The target was the Reelin domain-containing protein of Pieris macdunnoughi.

Target sequence: MISRLVVLFLLYWRHRTQPLSTIPYRFVASSAMYRPGMRITVSIEGVDTFKGFFIQARSVETNDWIGAWEKTPNTTVHPECSSVTHADPRDKSRATLVWRSPQHTHGRVYFTGTILKNYGTFWSNLIADAPQDPADLQIIG

Starting minibinder sequence: MLRVTLDDGTEVEFDIPDDLDPTEQRIFPFKLPGSDNDNVAIINPFTKDGKRKALVAIYRDDEPELRVTTYELD

Modelled complex:
């Protein structure tokens, strides 16, 4: 019994995401609530570097993909799934991503995805930390 | 089983469980023939217009960008 648990843990470590408690990055959003046409900033930063990310925006109410990311030279955007990825494999200590909400709705959004230090070291199904107070929602722009 | 064709024509297969949570990204490490380099696929299943699909993002050791493509699951 104990041997099986040790084997499962080793397989998990090699072929699965790293435990959340080991993440060396801050993954944060400026708001978890949106009004029509609002911009929310999503940031990844830390003392350690990362090579990549694949981040999605989803409605808390429906879990559907919502909104769109603003493209930068350092990112690729995927509008069909409300996702943003890195555009180059260089080591990064910071990424600042800007999400725009739908034009005619309001609600709650969460930002989820994967941050990769490298091919063997990654954290998946992360959720960005965000303020919960509605008064913290501001129009970015 | 999902078959992904890379830009160089190489095919890679991933065993996608039918019961994956569509809000989750699943990571599939893989190796290519003749290389010890590590690669990962980030796979996110979803349903659109009644069809099962997967977003597949390929992060290869020898490529500068993460490539994202949609595949049908059947």
């Amino acid at each position: 019994m104990i041997s099986r648990l040790v084997v499962l843990f080793l397989l998990y470590w090699r072929h699965r995401t790293q435990p959340l408690s080991t993440i060396p990055y801050r993954f944060v959003a400026s708001s978890a609530m949106y009004r029509p046409g609002m911009r929310i900033t999503v940031s990844i930063e830390g003392v350690d570097t990362f090579k990549g990310f694949f981040i999605q925006a989803r409605s808390v109410e429906t879990n559907d993909w919502i909104g769109a990311w603003e493209k930068t030279p350092n990112t690729t955007v995927h509008p069909e799934c409300s996702s943003v990825t890195h555009a180059d494999p260089r080591d990064k200590s910071r990424a600042t991503l800007v999400w725009r909400s739908p034009q005619h709705t309001h609600g709650r959004v969460y930002f989820t995805g994967t941050i990769l230090k490298n091919y063997g070291t990654f954290w998946s199904n992360l959720i960005a930390d965000a303020p919960q107070d509605p008064a913290d929602l501001q129009i970015i722009g | 089983m999902l078959r992904v064709t890379l830009d160089d024509g190489t095919e890679v297969e991933f065993d996608i469980p039918d019961d994956l949570d569509p809000t989750e990204q699943r990571i599939f490490p893989f190796k290519l023939p003749g290389s010890d380099n590590d690669n990962v696929a980030i796979i996110n299943p979803f349903t659109k217009d009644g069809k099962r699909k997967a977003l597949v993002a390929i992060y290869r050791d020898d490529e500068p960008e993460l490539r994202v493509t949609t595949y049908e699951l059947d």

Nothing was measured in the laboratory; all structures and outcomes were computational predictions.

## Design 1: P22Y/D61R/L66Q

Three loop residues changed in the starting binder, the initial reference: P22 and D61, whose backbones bonded to target R58 and Y119 respectively, and L66, which lay against target F54, T85 and H86. The predicted verdict was greatly reduced binding. No reliable complex emerged, although polar glutamine may have suited the surface around F54 poorly.

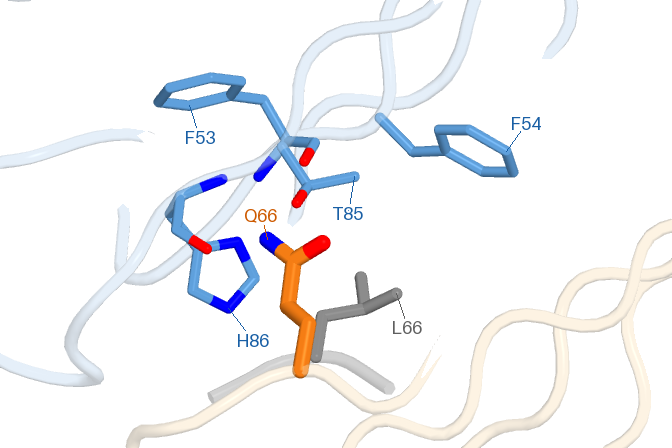
L66Q overlaid on the earlier pose, with the old side chain gray, the new one orange and target F53, F54, T85 and H86 blue. These views use one predicted model apiece and draw its polar contacts as dashes; a bond that most other predictions lack is treated as absent in the text.

## Design 2: F46L/V68S

Binder strand residues F46 and V68 rested on target W65 and H78, respectively. Carrying F46L/V68S, the binder formed a weaker modelled interaction than the reference. L46 still met W65 and S68 hydrogen-bonded to H78, but the binder shifted, perhaps because smaller side chains supported it less well.

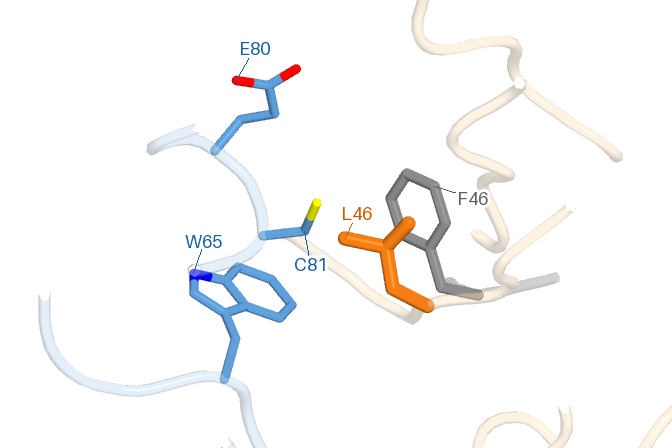
F46L beside target W65, E80 and C81.

## Design 3: E24Q/D38S

In the binder's loops, E24 touched target N125 and D38 touched target Y119. E24Q/D38S kept predicted affinity near the reference baseline and was not retained. Q24 added a hydrogen bond to N125 while S38 only grazed Y119, suggesting that neither negative charge was essential.

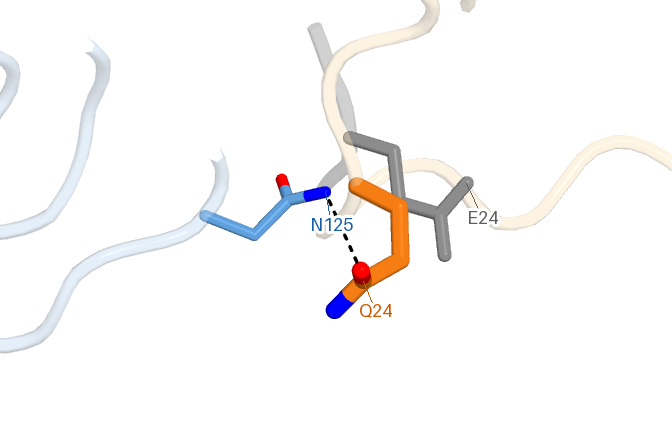
E24Q beside target N125.

## Design 4: T23L/F46E/A57M

Binder loop residue T23 contacted target N63, while strand residues F46 and A57 met target W65 and F54. The binder bearing T23L/F46E/A57M was predicted to stick far worse than the reference. Its placement was uncertain; charge against W65 or crowding at F54 could have been responsible.

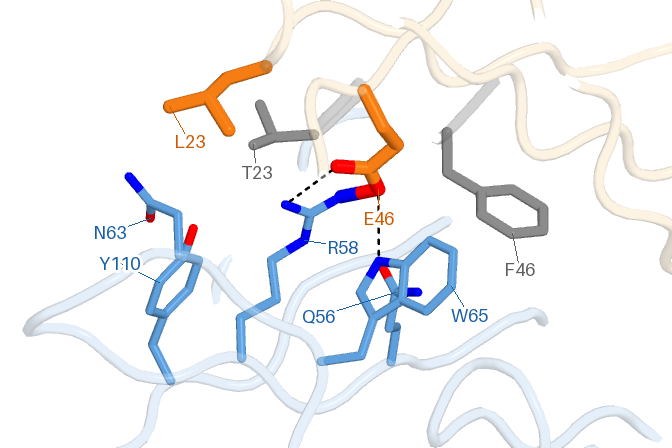
T23L/F46E near target R58, N63 and W65.

## Design 5: R26Q/I42Y

On the binder's strands, R26 had no stable partner and I42 lay against target F54 and T114. Relative to the reference, R26Q/I42Y was expected to bind worse. Q26 hydrogen-bonded to target R14 and Y42 kept both contacts, but binder N44 lost its bond to target R58, possibly disturbed by the larger ring.

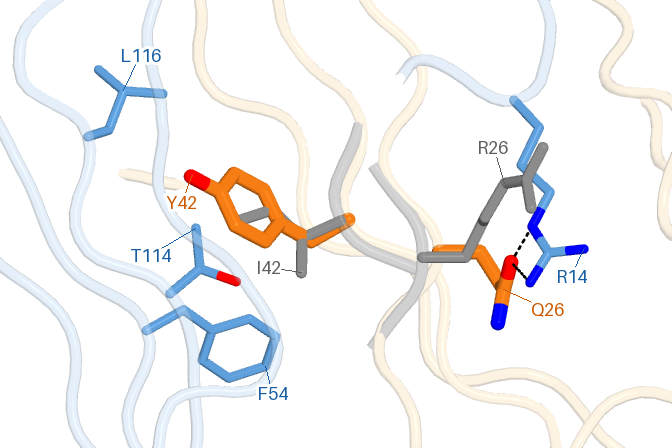
R26Q/I42Y near target R14, F54 and T114, with the old binder overlaid on the new pose.

## Design 6: A57R/R60W

In the binder's fifth strand, A57 faced target F54 and the R60 backbone bonded to target Y119. The binder with A57R/R60W was expected to bind far less avidly than the reference. No dependable pose was found, plausibly because a long, charged arginine could not occupy alanine's place against F54.

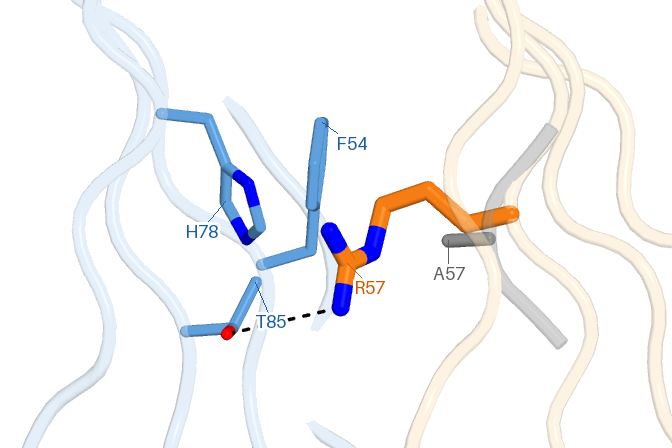
A57R near target F54, H78 and T85.

## Design 7: E24L/N44R

Binder E24 touched target N125, and strand residue N44 hydrogen-bonded to target Q56 and R58. The computed verdict on E24L/N44R was reduced binding. L24 retained N125 and R44 retained Q56, but the binder moved. Repulsion between the new arginine and nearby R58 was a likely cause.

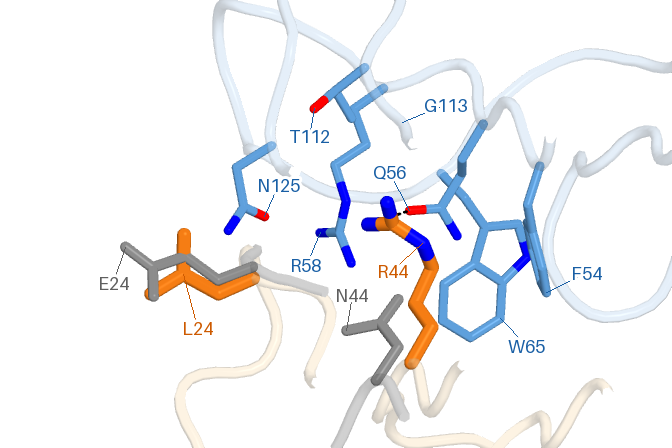
E24L/N44R near target Q56, R58 and N125.

## Design 8: D38L/Y59T/E63D

Binder strand residue Y59 spanned target H86, L116 and Y119; in the loops, D38 met Y119 and E63 brushed target P89. Carrying D38L/Y59T/E63D, the binder formed a much weaker predicted interaction than the reference. The pose shifted and all three positions made marginal contact at most, suggesting that threonine was too short to replace tyrosine.

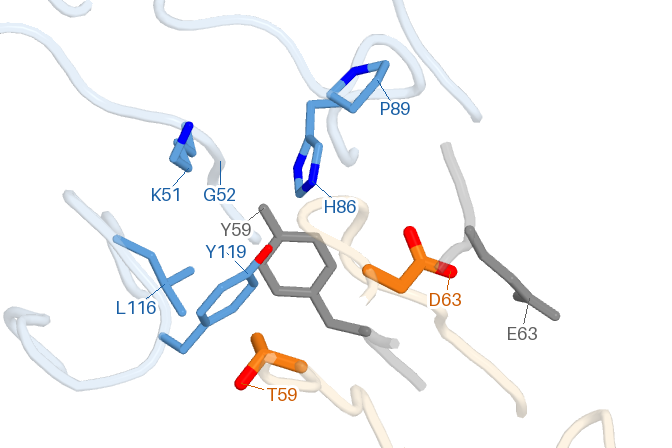
Y59T/E63D near target H86, P89, L116 and Y119.

## Design 9: Q25F/Y59M

Binder loop residue Q25 hydrogen-bonded to target F54, T114 and N125 and touched G113, while Y59 covered target H86, L116 and Y119. Against the reference, Q25F/Y59M raised predicted affinity, and this design replaced it. F25 settled against target F54, Q56, T112 and G113, keeping its backbone bond to N125; M59 preserved tyrosine's contacts and added target K51. Broader packing apparently outweighed the lost hydrogen bonds, although neither substitution was tested alone.

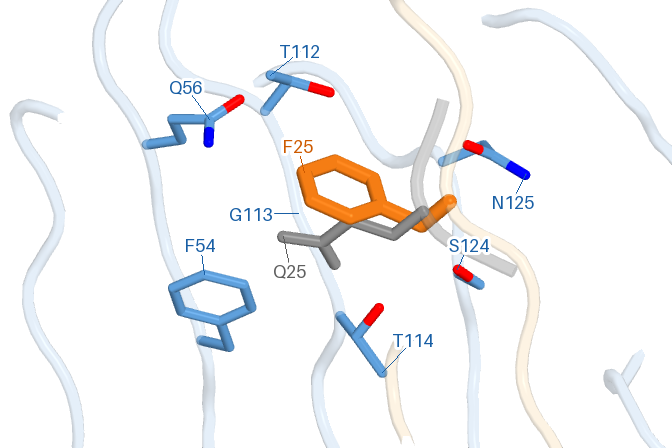
Q25F among target F54, Q56, T112 and G113.

## Design 10: V40A/I42F

Along the binder's fourth strand, V40 contacted target L116 and Y119, and I42 target F54 and T114. The binder bearing V40A/I42F was modelled to adhere far worse than the new reference. A40 lost steady contact and F42 met target F122 instead, probably undoing a closely fitted hydrophobic patch.

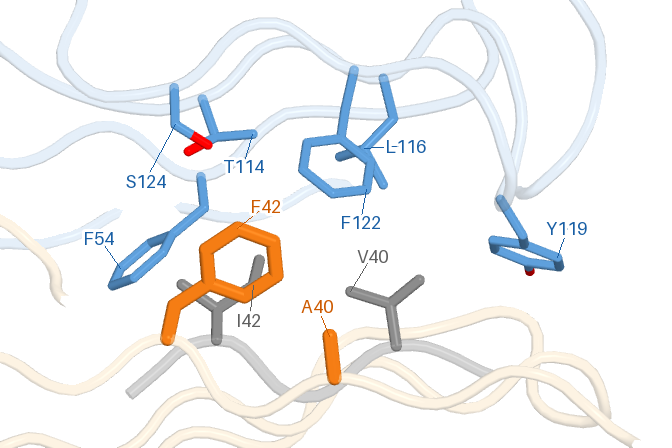
V40A/I42F near target F54, L116, Y119 and F122.

## Design 11: I42V/D61L

Binder I42 bridged target F54 and T114, and D61 leaned on target Y119. Relative to the reference, I42V/D61L was predicted to bind far worse. V42 reached only F54, while L61 met target L116 and N118 in a shifted pose. Binder M59 lost L116, so the new leucine may have displaced useful packing.

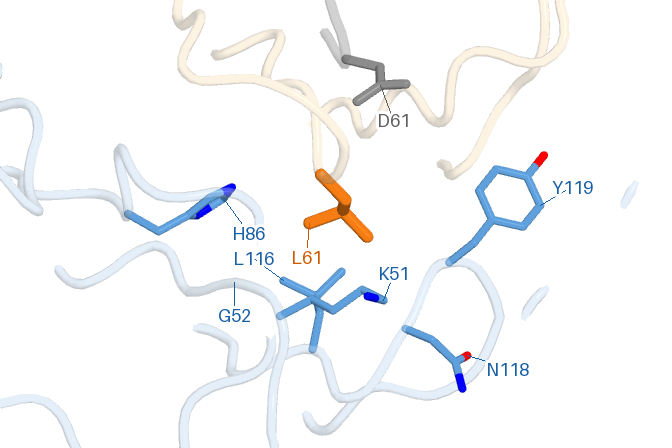
D61L near target L116, N118 and Y119, with the old binder overlaid on the new pose.

## Design 12: F25L/F46I

Binder F25 lay among target F54, Q56, T112 and G113, and F46 against target W65. With F25L/F46I, the binder was expected to bind much less avidly than the reference. I46 kept W65, but L25 no longer reached Q56 or T112. Flat aromatic rings seemingly covered these surfaces better than branched chains.

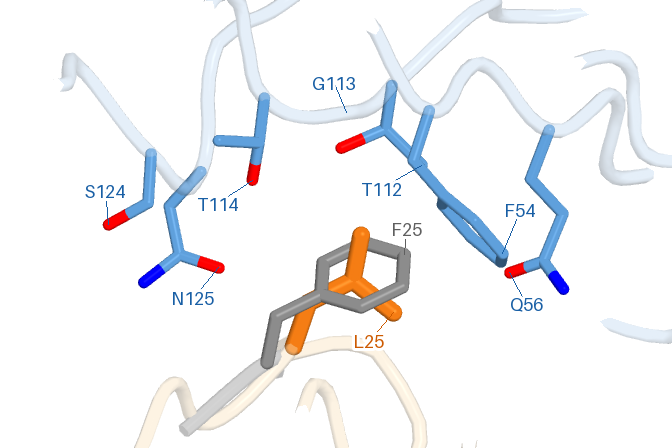
F25L among target F54, Q56, T112 and G113.

## Design 13: P29H/D38A

Binder strand residue P29 rested on target F122, and D38 on target Y119. The modelled verdict on P29H/D38A was reduced binding. A38 maintained its contact, whereas H29 merely skimmed F122 and its surroundings, perhaps fitting less snugly than compact proline.

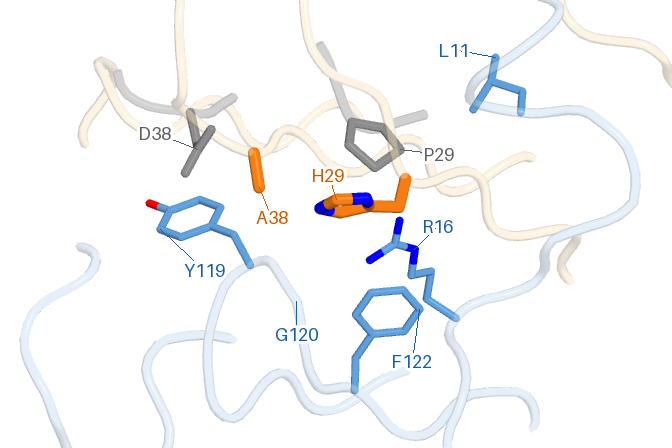
P29H/D38A near target L11, Y119 and F122.

## Design 14: D38W/D61M

Both binder aspartates touched target Y119. Carrying D38W/D61M, the binder formed a far weaker computed interaction than the reference. M61 stayed on Y119, but W38 met target H15, the pose moved and binder N44 lost its bond to target Q56. The added bulk may have pushed the binder out of alignment.

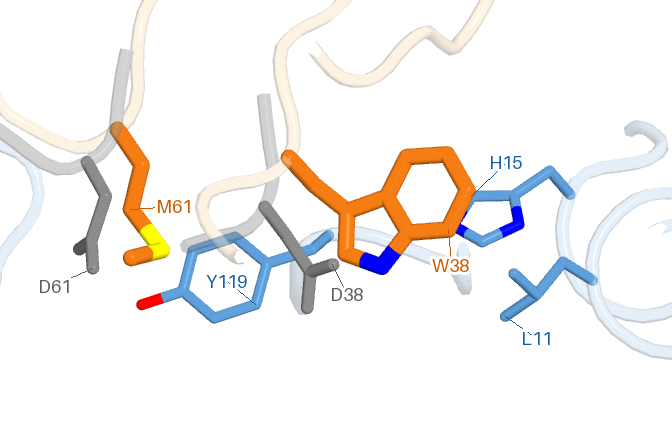
D38W/D61M near target L11, H15 and Y119.

## Design 15: R26Y/N44E

Binder R26 lacked a steady contact, while N44 bonded to target Q56 and R58. With the reference as baseline, R26Y/N44E raised predicted affinity and was carried forward. Y26 lay against target W13; E44 hydrogen-bonded to target Q56 and W65 and formed a salt bridge with R58. Charge complementarity probably helped, consistent with the decline in design 7, though Y26 may also have contributed.

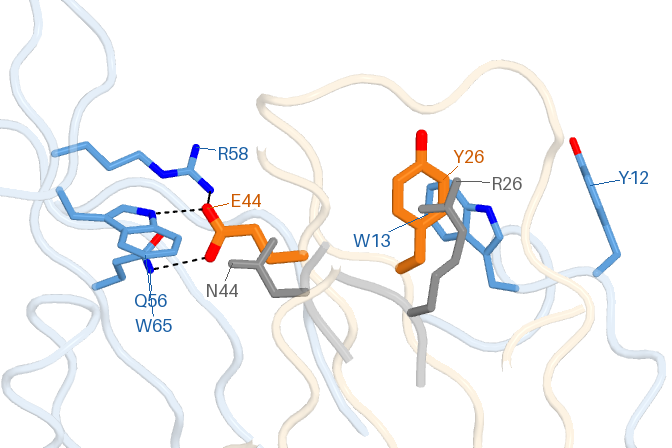
R26Y/N44E near target W13, Q56, R58 and W65.

## Design 16: G9L/E44T

Binder strand residue G9 had no regular partner, whereas E44 engaged target Q56, R58 and W65. The binder bearing G9L/E44T was predicted to hold on far worse than the updated reference. L9 scarcely reached target R4, and T44 only brushed target F54 and Q56. Loss of the glutamate's salt bridge and hydrogen bonds was the likeliest explanation.

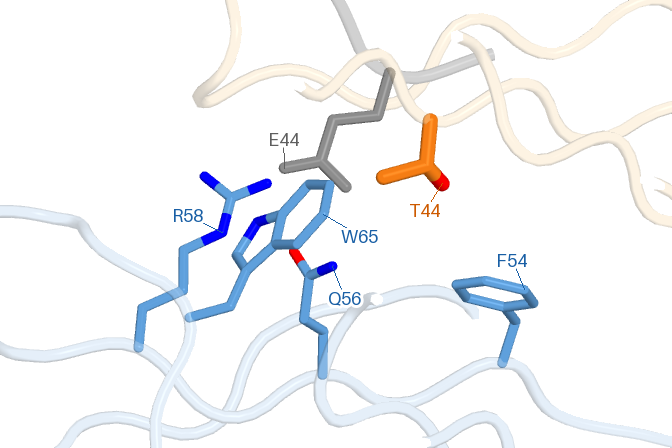
E44T near target F54, Q56, R58 and W65.

## Design 17: T10I/I42F/E65N

Binder strand residue T10 made no lasting contact, I42 met target F54 and T114, and loop residue E65 bonded to target T76 and touched A87. Relative to the reference, T10I/I42F/E65N was expected to bind far worse. The binder could not be placed reliably, leaving the cause unclear, although earlier rings at position 42 had also accompanied losses.

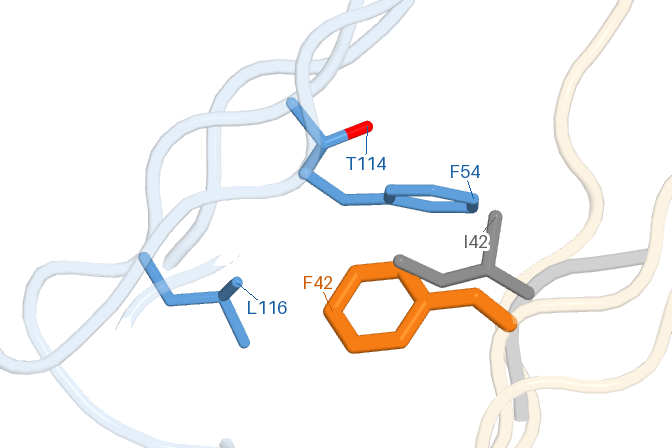
I42F near target F54, T114 and L116.

## Design 18: P45V/L66P/T70I

Binder strand residues P45 and T70 had no steady partners, and L66 now touched target H78 and T85. The binder with P45V/L66P/T70I was expected to bind more avidly than the reference, and was kept. V45 remained unengaged, P66 met target T85 and H86, and I70 reached target W65 and E80. Added nonpolar packing and a stiffer loop may both have helped.

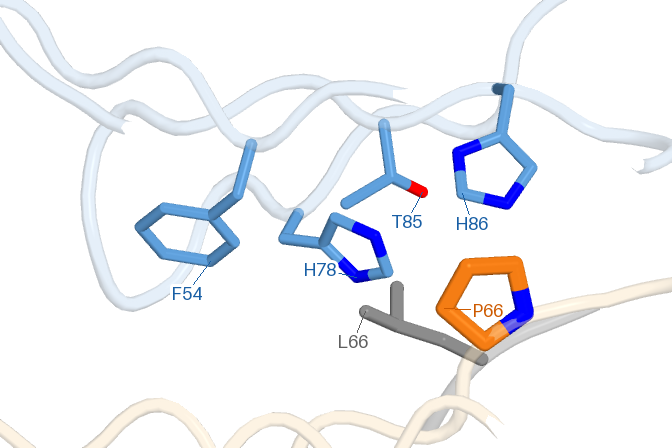
L66P near target F54, H78, T85 and H86.

## Final design and target preferences

Design 18 was the best overall, combining Q25F/R26Y/N44E/P45V/Y59M/L66P/T70I. It had a confidently modelled interface and was predicted to bind far better than the starting binder.

Final sequence: MLRVTLDDGTEVEFDIPDDLDPTEFYIFPFKLPGSDNDNVAIIEVFTKDGKRKALVAIMRDDEPEPRVTIYELD

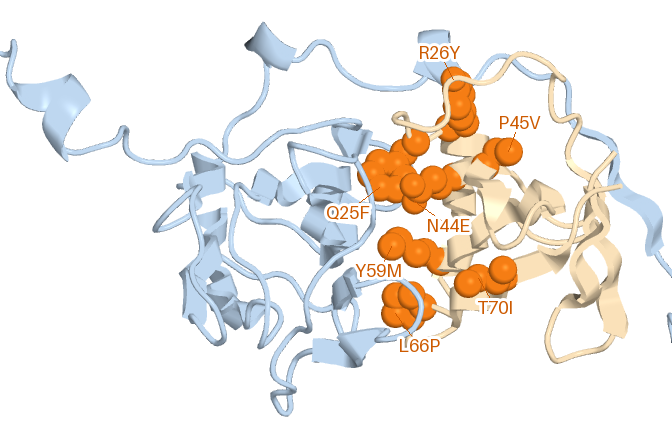
The final complex, with the target pale blue, the binder pale orange and side chains that differ from the start as orange spheres.

Because substitutions always came in groups, individual preferences remained inferences. The predictions favored a nonpolar binder surface around target F54, with phenylalanine at 25, isoleucine at 42 and small alanine at 57. Beside it, they favored glutamate at binder position 44 to pair with target R58, and binder F46 and I70 against target W65. Further out, the preferred binder had valine at 40 and a long side chain at 59 against target Y119, tyrosine at 26 against target W13, and proline at 66 against target T85 and H86.

The predictions disfavored binders with a positive charge or short threonine at 44, a larger or smaller residue at 42, bulk at 57, shortened side chains at 40 or 59, or loss of the rings at 25 and 46.